Fitting a helical minibinder to methyltransferase H

How does a small protein hold on to a surface that is part oil and part charge? The site on ribosomal RNA large subunit methyltransferase H, from Bacillota, mixes aromatic and aliphatic side chains with acids, bases and loop backbone. Covering the greasy parts is generally favorable, but covering a polar group costs it the water around it, and the binder has to offer something in return.

The target sequence: MKINIVAVGRLKEKFWEDAVKEYTKWLEKYCECRVIEIPDGRTPEAEGIEIKKKVSGCVIACDVQGKLISSEDLADMIDKKASAGKSELTFLIGGSEGLSAEVKNLAEEKISFGRATFPHRMMRAILCEQIYRAFTILHHTPYHK

The starting minibinder, 79 residues long: MSEQERSMIRIYAGFGRELQEEAEEQRREAEERGADPAELRQVEANERNYERFLADRSRHYRRELGLSEEEFLALVREQ

Folding the sequences together gives this model.
């Protein structure tokens, strides 16, 4: 299974860069995982043009108005997509102003971490952690060996 | 503890620091703008959501690591 994470903006803090790298390293035992950065644009629409060049497979948007999901919900979603023959998933994280409507309309699913606005620099790490947790649930594997 | 388990605790501590700083900044900014009641209610709602986010993750990690709440929080404080 292939997991792409397409996120707008650079992580400027080493702590969050390292956190994302740790989770993507741990994900390697479950899937082929890539994190793709899109440069910040002037508008979500400008960013959307670049996002569309990088999406592949089933598109899942991270949107504050999306469906509130648990790690168990995400595991169930990934399992159902795989069972339906969708072996490549692309998760989207917009910039500080969010994703454009056009990009959201590409998504088969829209998900949310909560109704509060989380700091943008944290969002990639949150998503990686949730995907990692989802795979450990699917494989019935605790976090420790 | 494994290196992976130590990294998970370190990352959780980072989530806590980041959300605490964000909540404090949001409150400071709201107060600087005149402490509008509606804005302060939104700040408080965000604080509750951040607490819920951290509590949910704490439960998952404690279960996976076989740690009590006290043991887990002691390890988090060491970060």
């Amino acid at each position: 299974m292939k997991i792409n994470i397409v996120a707008v903006g650079r992580l400027k803090e080493k702590f969050w860069e390292d956190a994302v790298k740790e989770y993507t390293k741990w994900l390697e035992k479950y899937c082929e995982c890539r994190v793709i950065e899109i440069p910040d644009g002037r508008t979500p629409e400008a960013e959307g043009i670049e996002i569309k060049k990088k999406v592949s497979g089933c598109v899942i948007a991270c949107d504050v108005q999306g469906k509130l999901i648990s790690s168990e919900d995400l595991a169930d979603m990934i399992d159902k997509k795989a069972s339906a023959g969708k072996s490549e998933l692309t998760f989207l994280i917009g910039g500080s102003e969010g994703l454009s409507a056009e990009v959201k309309n590409l998504a088969e699913e829209k998900i949310s971490f909560g109704r509060a606005t989380f700091p943008h620099r944290m969002m990639r790490a949150i998503l990686c952690e949730q995907i990692y947790r989802a795979f450990t649930i699917l494989h019935h594997t605790p976090y420790h060996k | 503890m494994s290196e992976q388990e130590r990294s998970m605790i370190r990352i959780y501590a980072g989530f806590g620091r980041e959300l605490q700083e964000e909540a404090e900044e949001q409150r400071r900014e709201a107060e600087e703008r005149g402490a509008d009641p509606a804005e302060l209610r939104q700040v408080e709602a965000n604080e509750r959501n951040y607490e819920r986010f951290l509590a949910d993750r704490s439960r998952h990690y404690r279960r996976e690591l076989g740690l009590s709440e006290e043991e887990f929080l002691a390890l988090v404080r060491e970060q």

All structures and binding outcomes here are computer predictions, not measurements. Each variant is built on the working design, the best so far, and compared with it.

Problem: What do G14L in the binder's first helix and R57Y and E64I in its second do?

Solution: Predicted affinity is essentially unchanged, and the starting design stays. Leu14 rests on the target's Phe15, which glycine only grazed. Tyr57 trades a salt bridge with target Glu129 for a hydrogen bond, while Ile64 still touches target Tyr143 but loses the hydrogen bond to its backbone. Gains and losses may cancel.

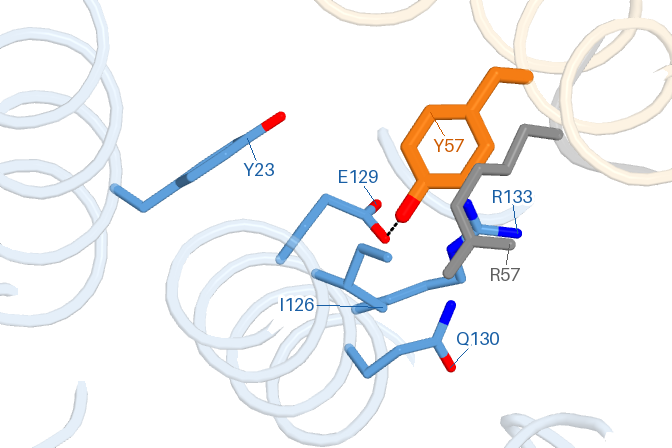
R57Y near target Glu129 and Arg133, with the old side chain gray, the new one orange and target residues blue. These views use one predicted model apiece and draw its polar contacts as dashes; some don't hold up in repeat predictions, and the text doesn't count them.

Problem: How does the binder fare with E5L, F15K and F53L?

Solution: It is predicted to bind far worse, with no reliable pose. The binder's Phe15 lay against target Trp16, Met122, Ala125 and Ile126, and its Phe53 against Phe118, Met122 and Ile126; Glu5 had no lasting contact. Putting a charge into this oily patch while shrinking a neighbor is a plausible cause.

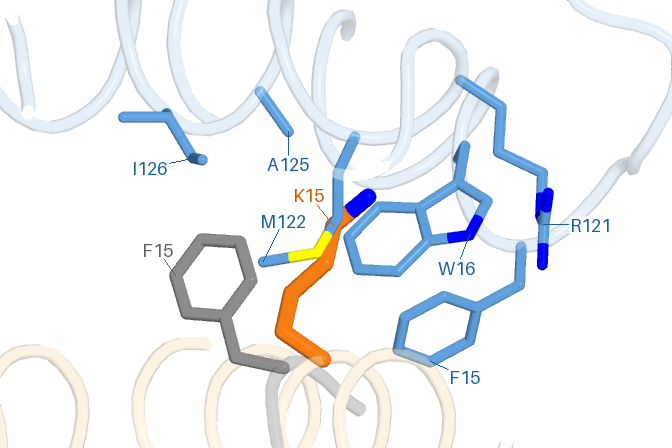
F15K laid onto the earlier pose, near target Trp16, Met122 and Ile126.

Problem: What about F15D in the first helix with N46I in the second?

Solution: Predicted affinity falls steeply, and again no trustworthy pose emerges. Binder Asn46 only brushed target Ala116 and Thr117, so suspicion falls on Asp15. Charges of both signs have now fared badly there, though neither was tried alone.

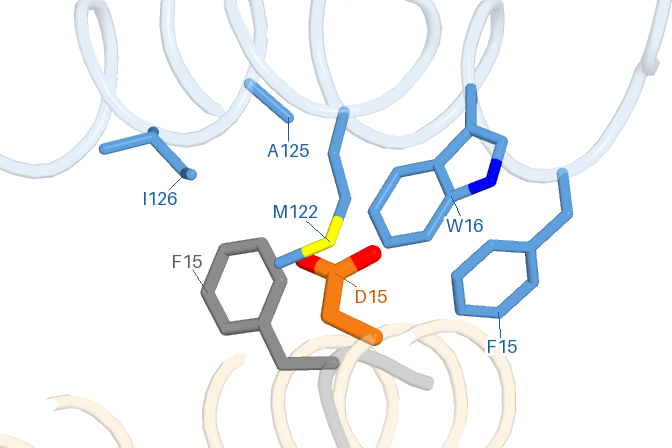
F15D laid onto the earlier pose, near target Trp16, Met122 and Ala125.

Problem: What follows from R10L and G14V, a helical turn apart?

Solution: The variant underperforms in silico. Both positions previously just skimmed the target; now both touch its Phe15, and Val14 also meets its Trp16. However, binder Glu18 slips off target Pro119 and Arg121. A branched valine may crowd the helix away from the surface.

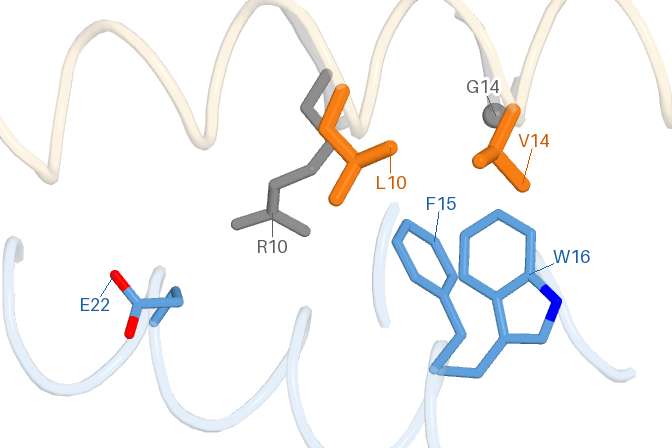
G14V and R10L beside target Phe15, Trp16 and Glu22.

Problem: How do Q4V, S7E and F53P affect the complex?

Solution: They are predicted to diminish binding greatly, leaving the pose uncertain. Binder Gln4 and Ser7 both leaned on target Trp26, and Gln4 hydrogen-bonded to target Tyr132, which valine's side chain cannot do. Proline removes the ring at binder position 53 and probably disrupts the second helix.

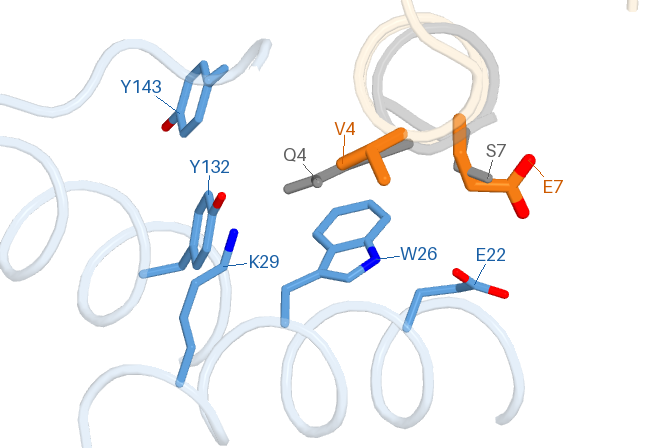
Q4V and S7E laid onto the earlier pose, near target Glu22, Trp26 and Tyr132.

Problem: What happens when F53P comes with E22H and E64A?

Solution: This variant is also predicted to bind much worse, and cannot be placed with confidence. Binder Glu22 had touched target Pro119, and Glu64 had reached target Pro142 and Tyr143. The common thread with the previous variant is proline, which lacks the backbone NH a helix relies on.

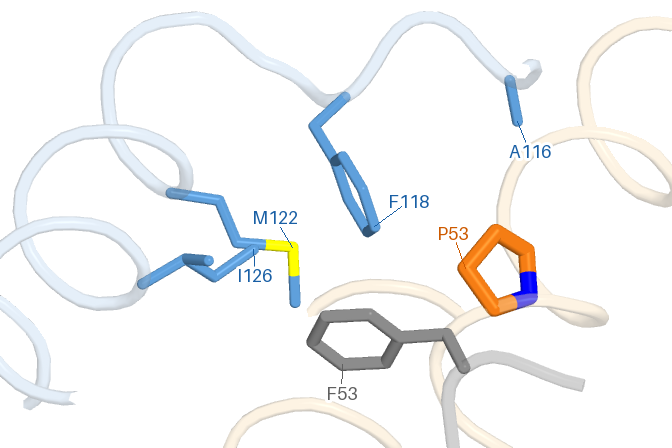
F53P beside target Phe118, Met122 and Ile126.

Problem: Where do Q4E, M8L and A45L take the design?

Solution: Predicted affinity decreases sharply. Binder Glu4 hydrogen-bonds to target Trp26 in place of Tyr132. Leu8 keeps Trp26 but loses methionine's contacts with target Tyr132 and Tyr143, and position 45 stays clear of the interface. These changes do not readily explain so large a drop.

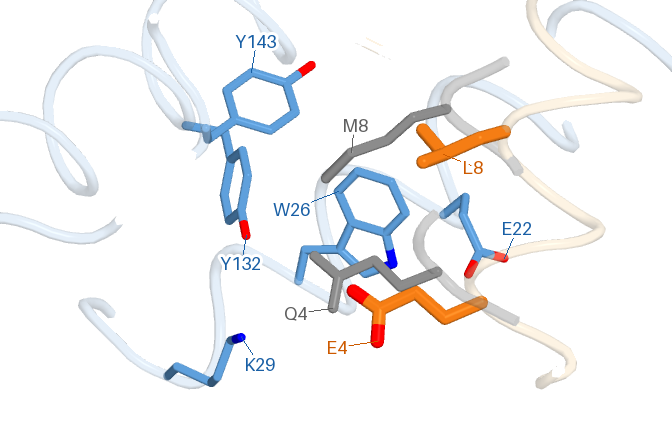
Q4E and M8L near target Trp26, Tyr132 and Tyr143.

Problem: What is the effect of a glutamine in each helix, M8Q and N49Q?

Solution: The pair outperforms the start in silico and becomes the working design. Like leucine before it, Gln8 retains only target Trp26, while Gln49 sits on target Ala116 as asparagine did. The contacts leave the gain unexplained, and neither replacement can claim it alone.

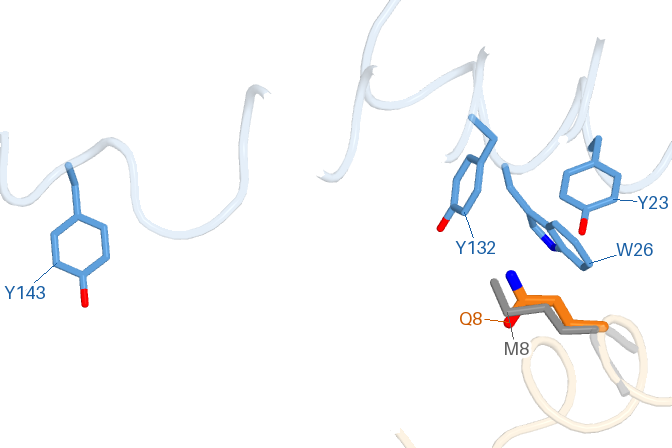
M8Q near target Tyr23, Trp26 and Tyr132.

Problem: How does the working design respond to E22Y, N46S and Y61K?

Solution: It is predicted to bind far worse. Binder Tyr22 still touches target Pro119, but Ser46 no longer reaches target Ala116. Lys61 forms a salt bridge with target Glu129, replacing tyrosine's hydrogen bond to target Tyr23. The binder's Ser7 and Arg10 also lose their polar links to the target's Glu22, so a new ion pair seems insufficient compensation.

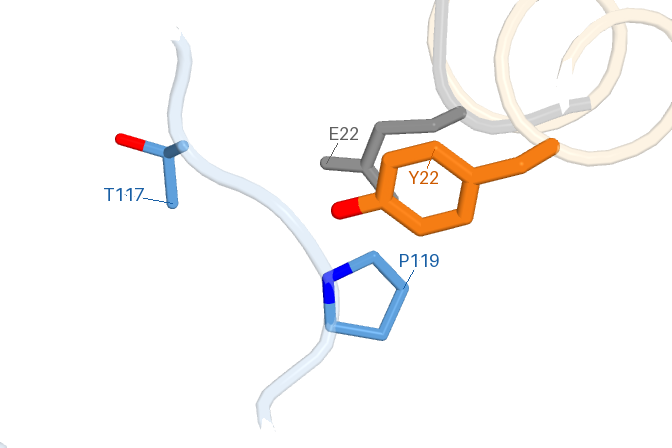
E22Y beside target Thr117 and Pro119.

Problem: What does phenylalanine do in both helices, as Q4F and Y50F?

Solution: The variant underperforms in silico. Binder Phe4 lies against target Trp26 and Tyr132 but cannot hydrogen-bond to the tyrosine. Phe50 stays on target Ala116 and Phe118 but lacks the hydroxyl that reached the Thr117 backbone. Those polar partners may be left unsatisfied.

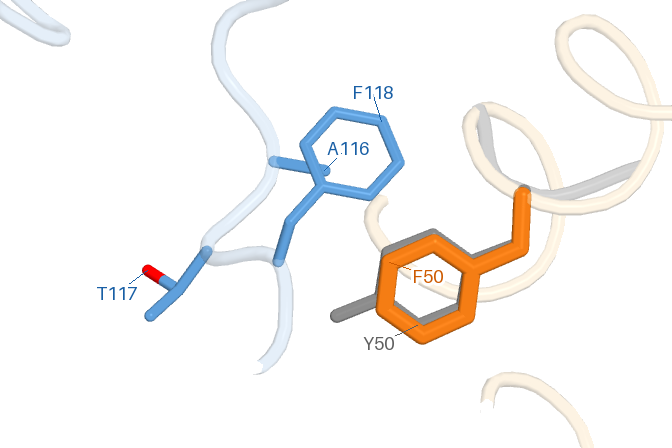
Y50F beside target Ala116, Thr117 and Phe118.

Problem: What comes of R10H, I11W and Y61S?

Solution: Predicted affinity decreases. Binder Trp11 extends beyond isoleucine's footprint on target Ala19 and Tyr23, reaching the target's Phe15, Asp18 and Glu22. But His10 gives up arginine's salt bridge to that glutamate, and Ser61 loses the hydrogen bond to target Tyr23. The larger ring apparently does not offset these losses, or may itself fit poorly.

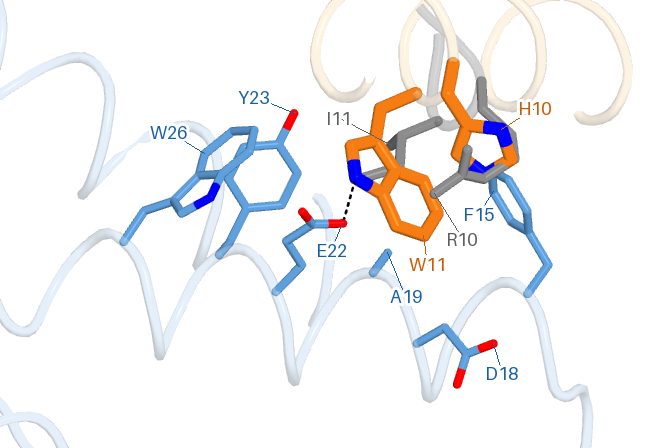
I11W and R10H near target Phe15, Ala19, Glu22 and Tyr23.

Problem: How do R27K, F53Y and R57M fare together?

Solution: They are predicted to boost binding, and all are carried forward. The pose shifts. Binder Tyr53 keeps target Phe118 and Ile126, exchanges Met122 for Gln130 and hydrogen-bonds to Glu129. Met57 lies against Glu129 without arginine's salt bridge, but also without a positive charge beside target Arg133. Position 27 stays out of contact. Plausibly, the new hydroxyl satisfies the acid while methionine relieves repulsion.

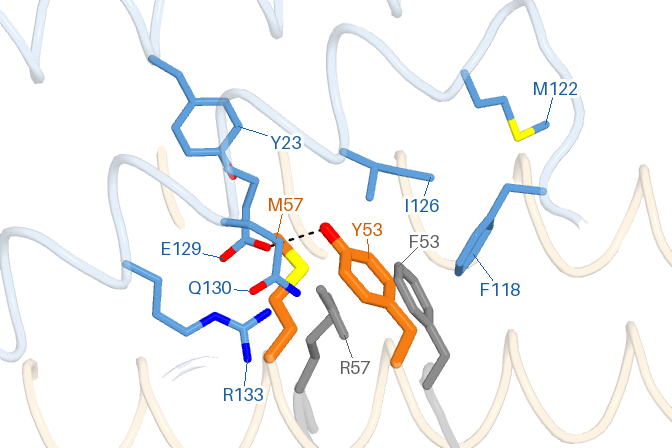
F53Y and R57M near target Phe118, Ile126, Glu129 and Arg133.

Problem: What do Q4E, Q26L and Q49I do to this working design?

Solution: The variant is predicted to bind worse. Binder Glu4 swaps its hydrogen bond to target Tyr132 for a salt bridge with Lys29, and Leu26 loses a faint touch on target Pro119. In the shifted pose, binder Gln49 hydrogen-bonds to the backbone of target Arg115 and Ala116. Isoleucine still covers Ala116 and Phe118 but cannot make those bonds, a likely cost.

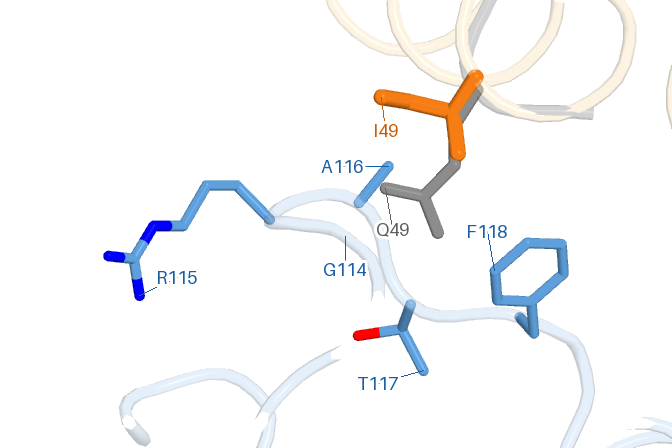
Q49I beside target Arg115, Ala116 and Phe118.

Problem: What is the result of Q4L, Y50D and Y61S?

Solution: Predicted affinity drops steeply, and no dependable pose remains. Binder Tyr50 had covered target Phe118 and Pro119, while Tyr61 lay against target Glu129, Tyr132 and Arg133. Both also made hydrogen bonds, as did Gln4. Short polar side chains probably cannot fill the space the rings leave.

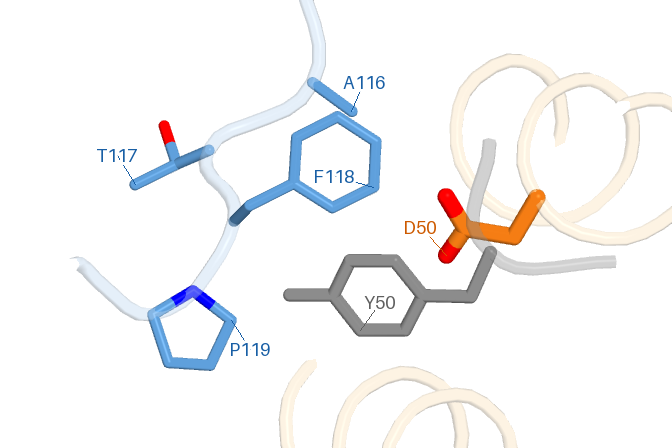
Y50D beside target Thr117, Phe118 and Pro119.

Problem: What happens with L19F in the first helix and E64L and L65M in the second?

Solution: The variant is predicted to bind better and becomes the working design. Binder Phe19 keeps leucine's contacts with target Phe118 and Met122 and adds Ile126. Leu64 gives up a hydrogen bond to target Thr136 but rests on both it and His140; position 65 makes no lasting contact. Fuller nonpolar packing may explain the gain, though binder Gln8 also moves its hydrogen bond from target Tyr132 to Tyr23.

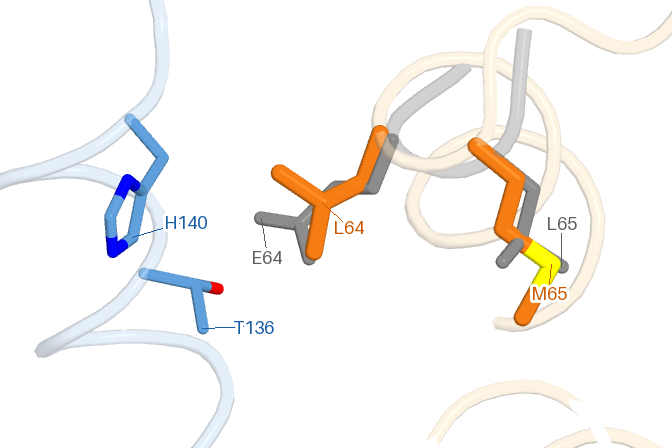
E64L and L65M with target Thr136 and His140.

Problem: How does the first helix take I11E and E22Y?

Solution: The variant underperforms badly in silico, with no convincing pose. Binder Ile11 was nestled among the target's Ala19, Glu22, Tyr23 and Trp26, where an acid would probably be partly buried beside another acid. The binder's own Glu22 had formed a salt bridge with target Arg121, which tyrosine cannot reproduce.

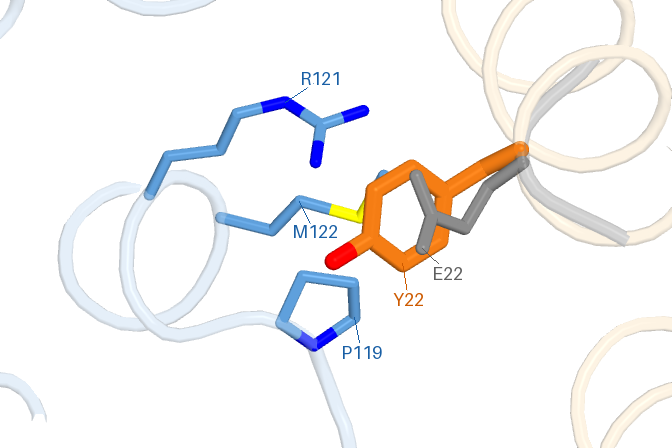
E22Y laid onto the earlier pose, near target Pro119, Arg121 and Met122.

Problem: What about G14S, F15L and E22Q along the same helix?

Solution: They are predicted to diminish binding. Binder Ser14 now touches the target's Phe15, but Leu15 loses that residue and Ala125, keeping only Trp16. Gln22 reduces the salt bridge with target Arg121 to a hydrogen bond. Even these conservative replacements seem to loosen the fit.

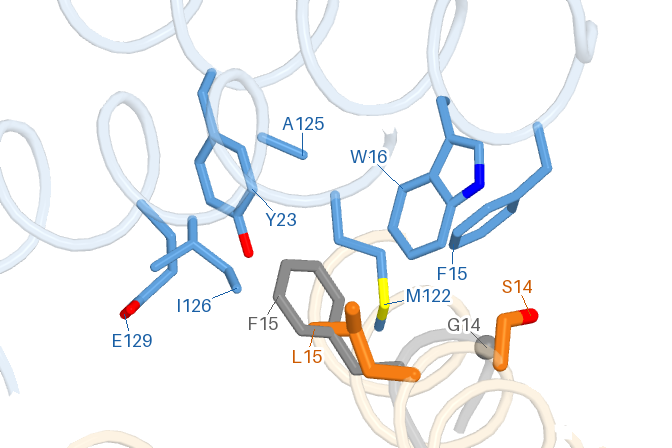
F15L and G14S near target Phe15, Trp16 and Ala125.

Problem: What changes with Q4E, S7T and E18K?

Solution: Predicted affinity holds about level, so the working design stays. Binder Lys18 turns a like-charge encounter with target Glu13 into a salt bridge. Glu4 pairs with target Lys29 while keeping its bond to Tyr132, and Thr7 loses serine's hydrogen bond to the target's Glu22. Water may compete with the new ion pairs, limiting their worth.

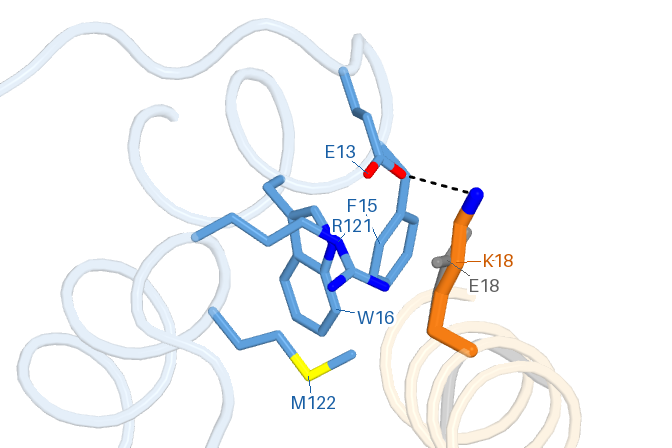
E18K near target Glu13, Phe15 and Trp16.

Problem: What do E51K, S58K and H60F do in the second helix?

Solution: The variant performs about the same in silico and is not kept. Binder positions 51 and 58 have no lasting target contact before or after. Phe60 lies against target Arg133, Thr136 and Ile137 but lacks histidine's hydrogen bond to Thr136, perhaps an even trade.

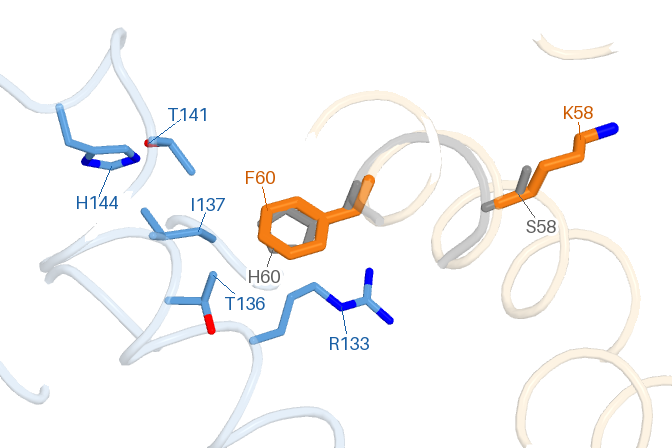
H60F and S58K, with target Arg133, Thr136 and Ile137.

The best design overall carries M8Q, L19F, R27K, N49Q, F53Y, R57M, E64L and L65M. It is predicted to bind far better than the start, with a confidently modelled interface.

The final sequence: MSEQERSQIRIYAGFGREFQEEAEEQKREAEERGADPAELRQVEANERQYERYLADMSRHYRRLMGLSEEEFLALVREQ

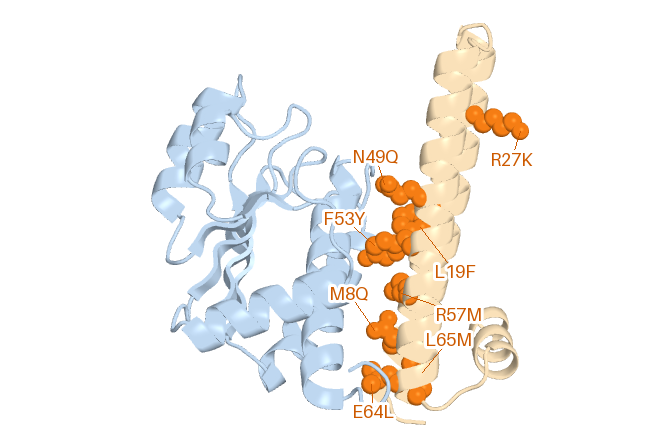
The final complex, with the target pale blue, the binder pale orange and side chains that differ from the start as orange spheres.

What does this target want? Because replacements came in groups, the lessons are inferences. The predictions favor a nonpolar center: binder Ile11 against target Ala19 and Tyr23, binder Phe15 against Trp16 and Ala125, and binder Phe19 against Phe118, Met122 and Ile126. They favor tyrosines at binder positions 50, 53 and 61, the first covering target Phe118 and Pro119 and the others hydrogen-bonding to target Glu129. Uncharged Met57 and Leu64 complete the binder's second helix.

Around that center, they favor polar side chains with specific partners: binder Gln4 and Gln8 beside target Trp26, bonding to Tyr132 and Tyr23; binder Gln49 on the backbone of target Arg115 and Ala116; and binder Glu22 opposite target Arg121. They disfavor charge at binder positions 11 and 15, proline at 53, and giving up the rings at 50 and 61. Extra salt bridges at the edge bring no clear predicted gain.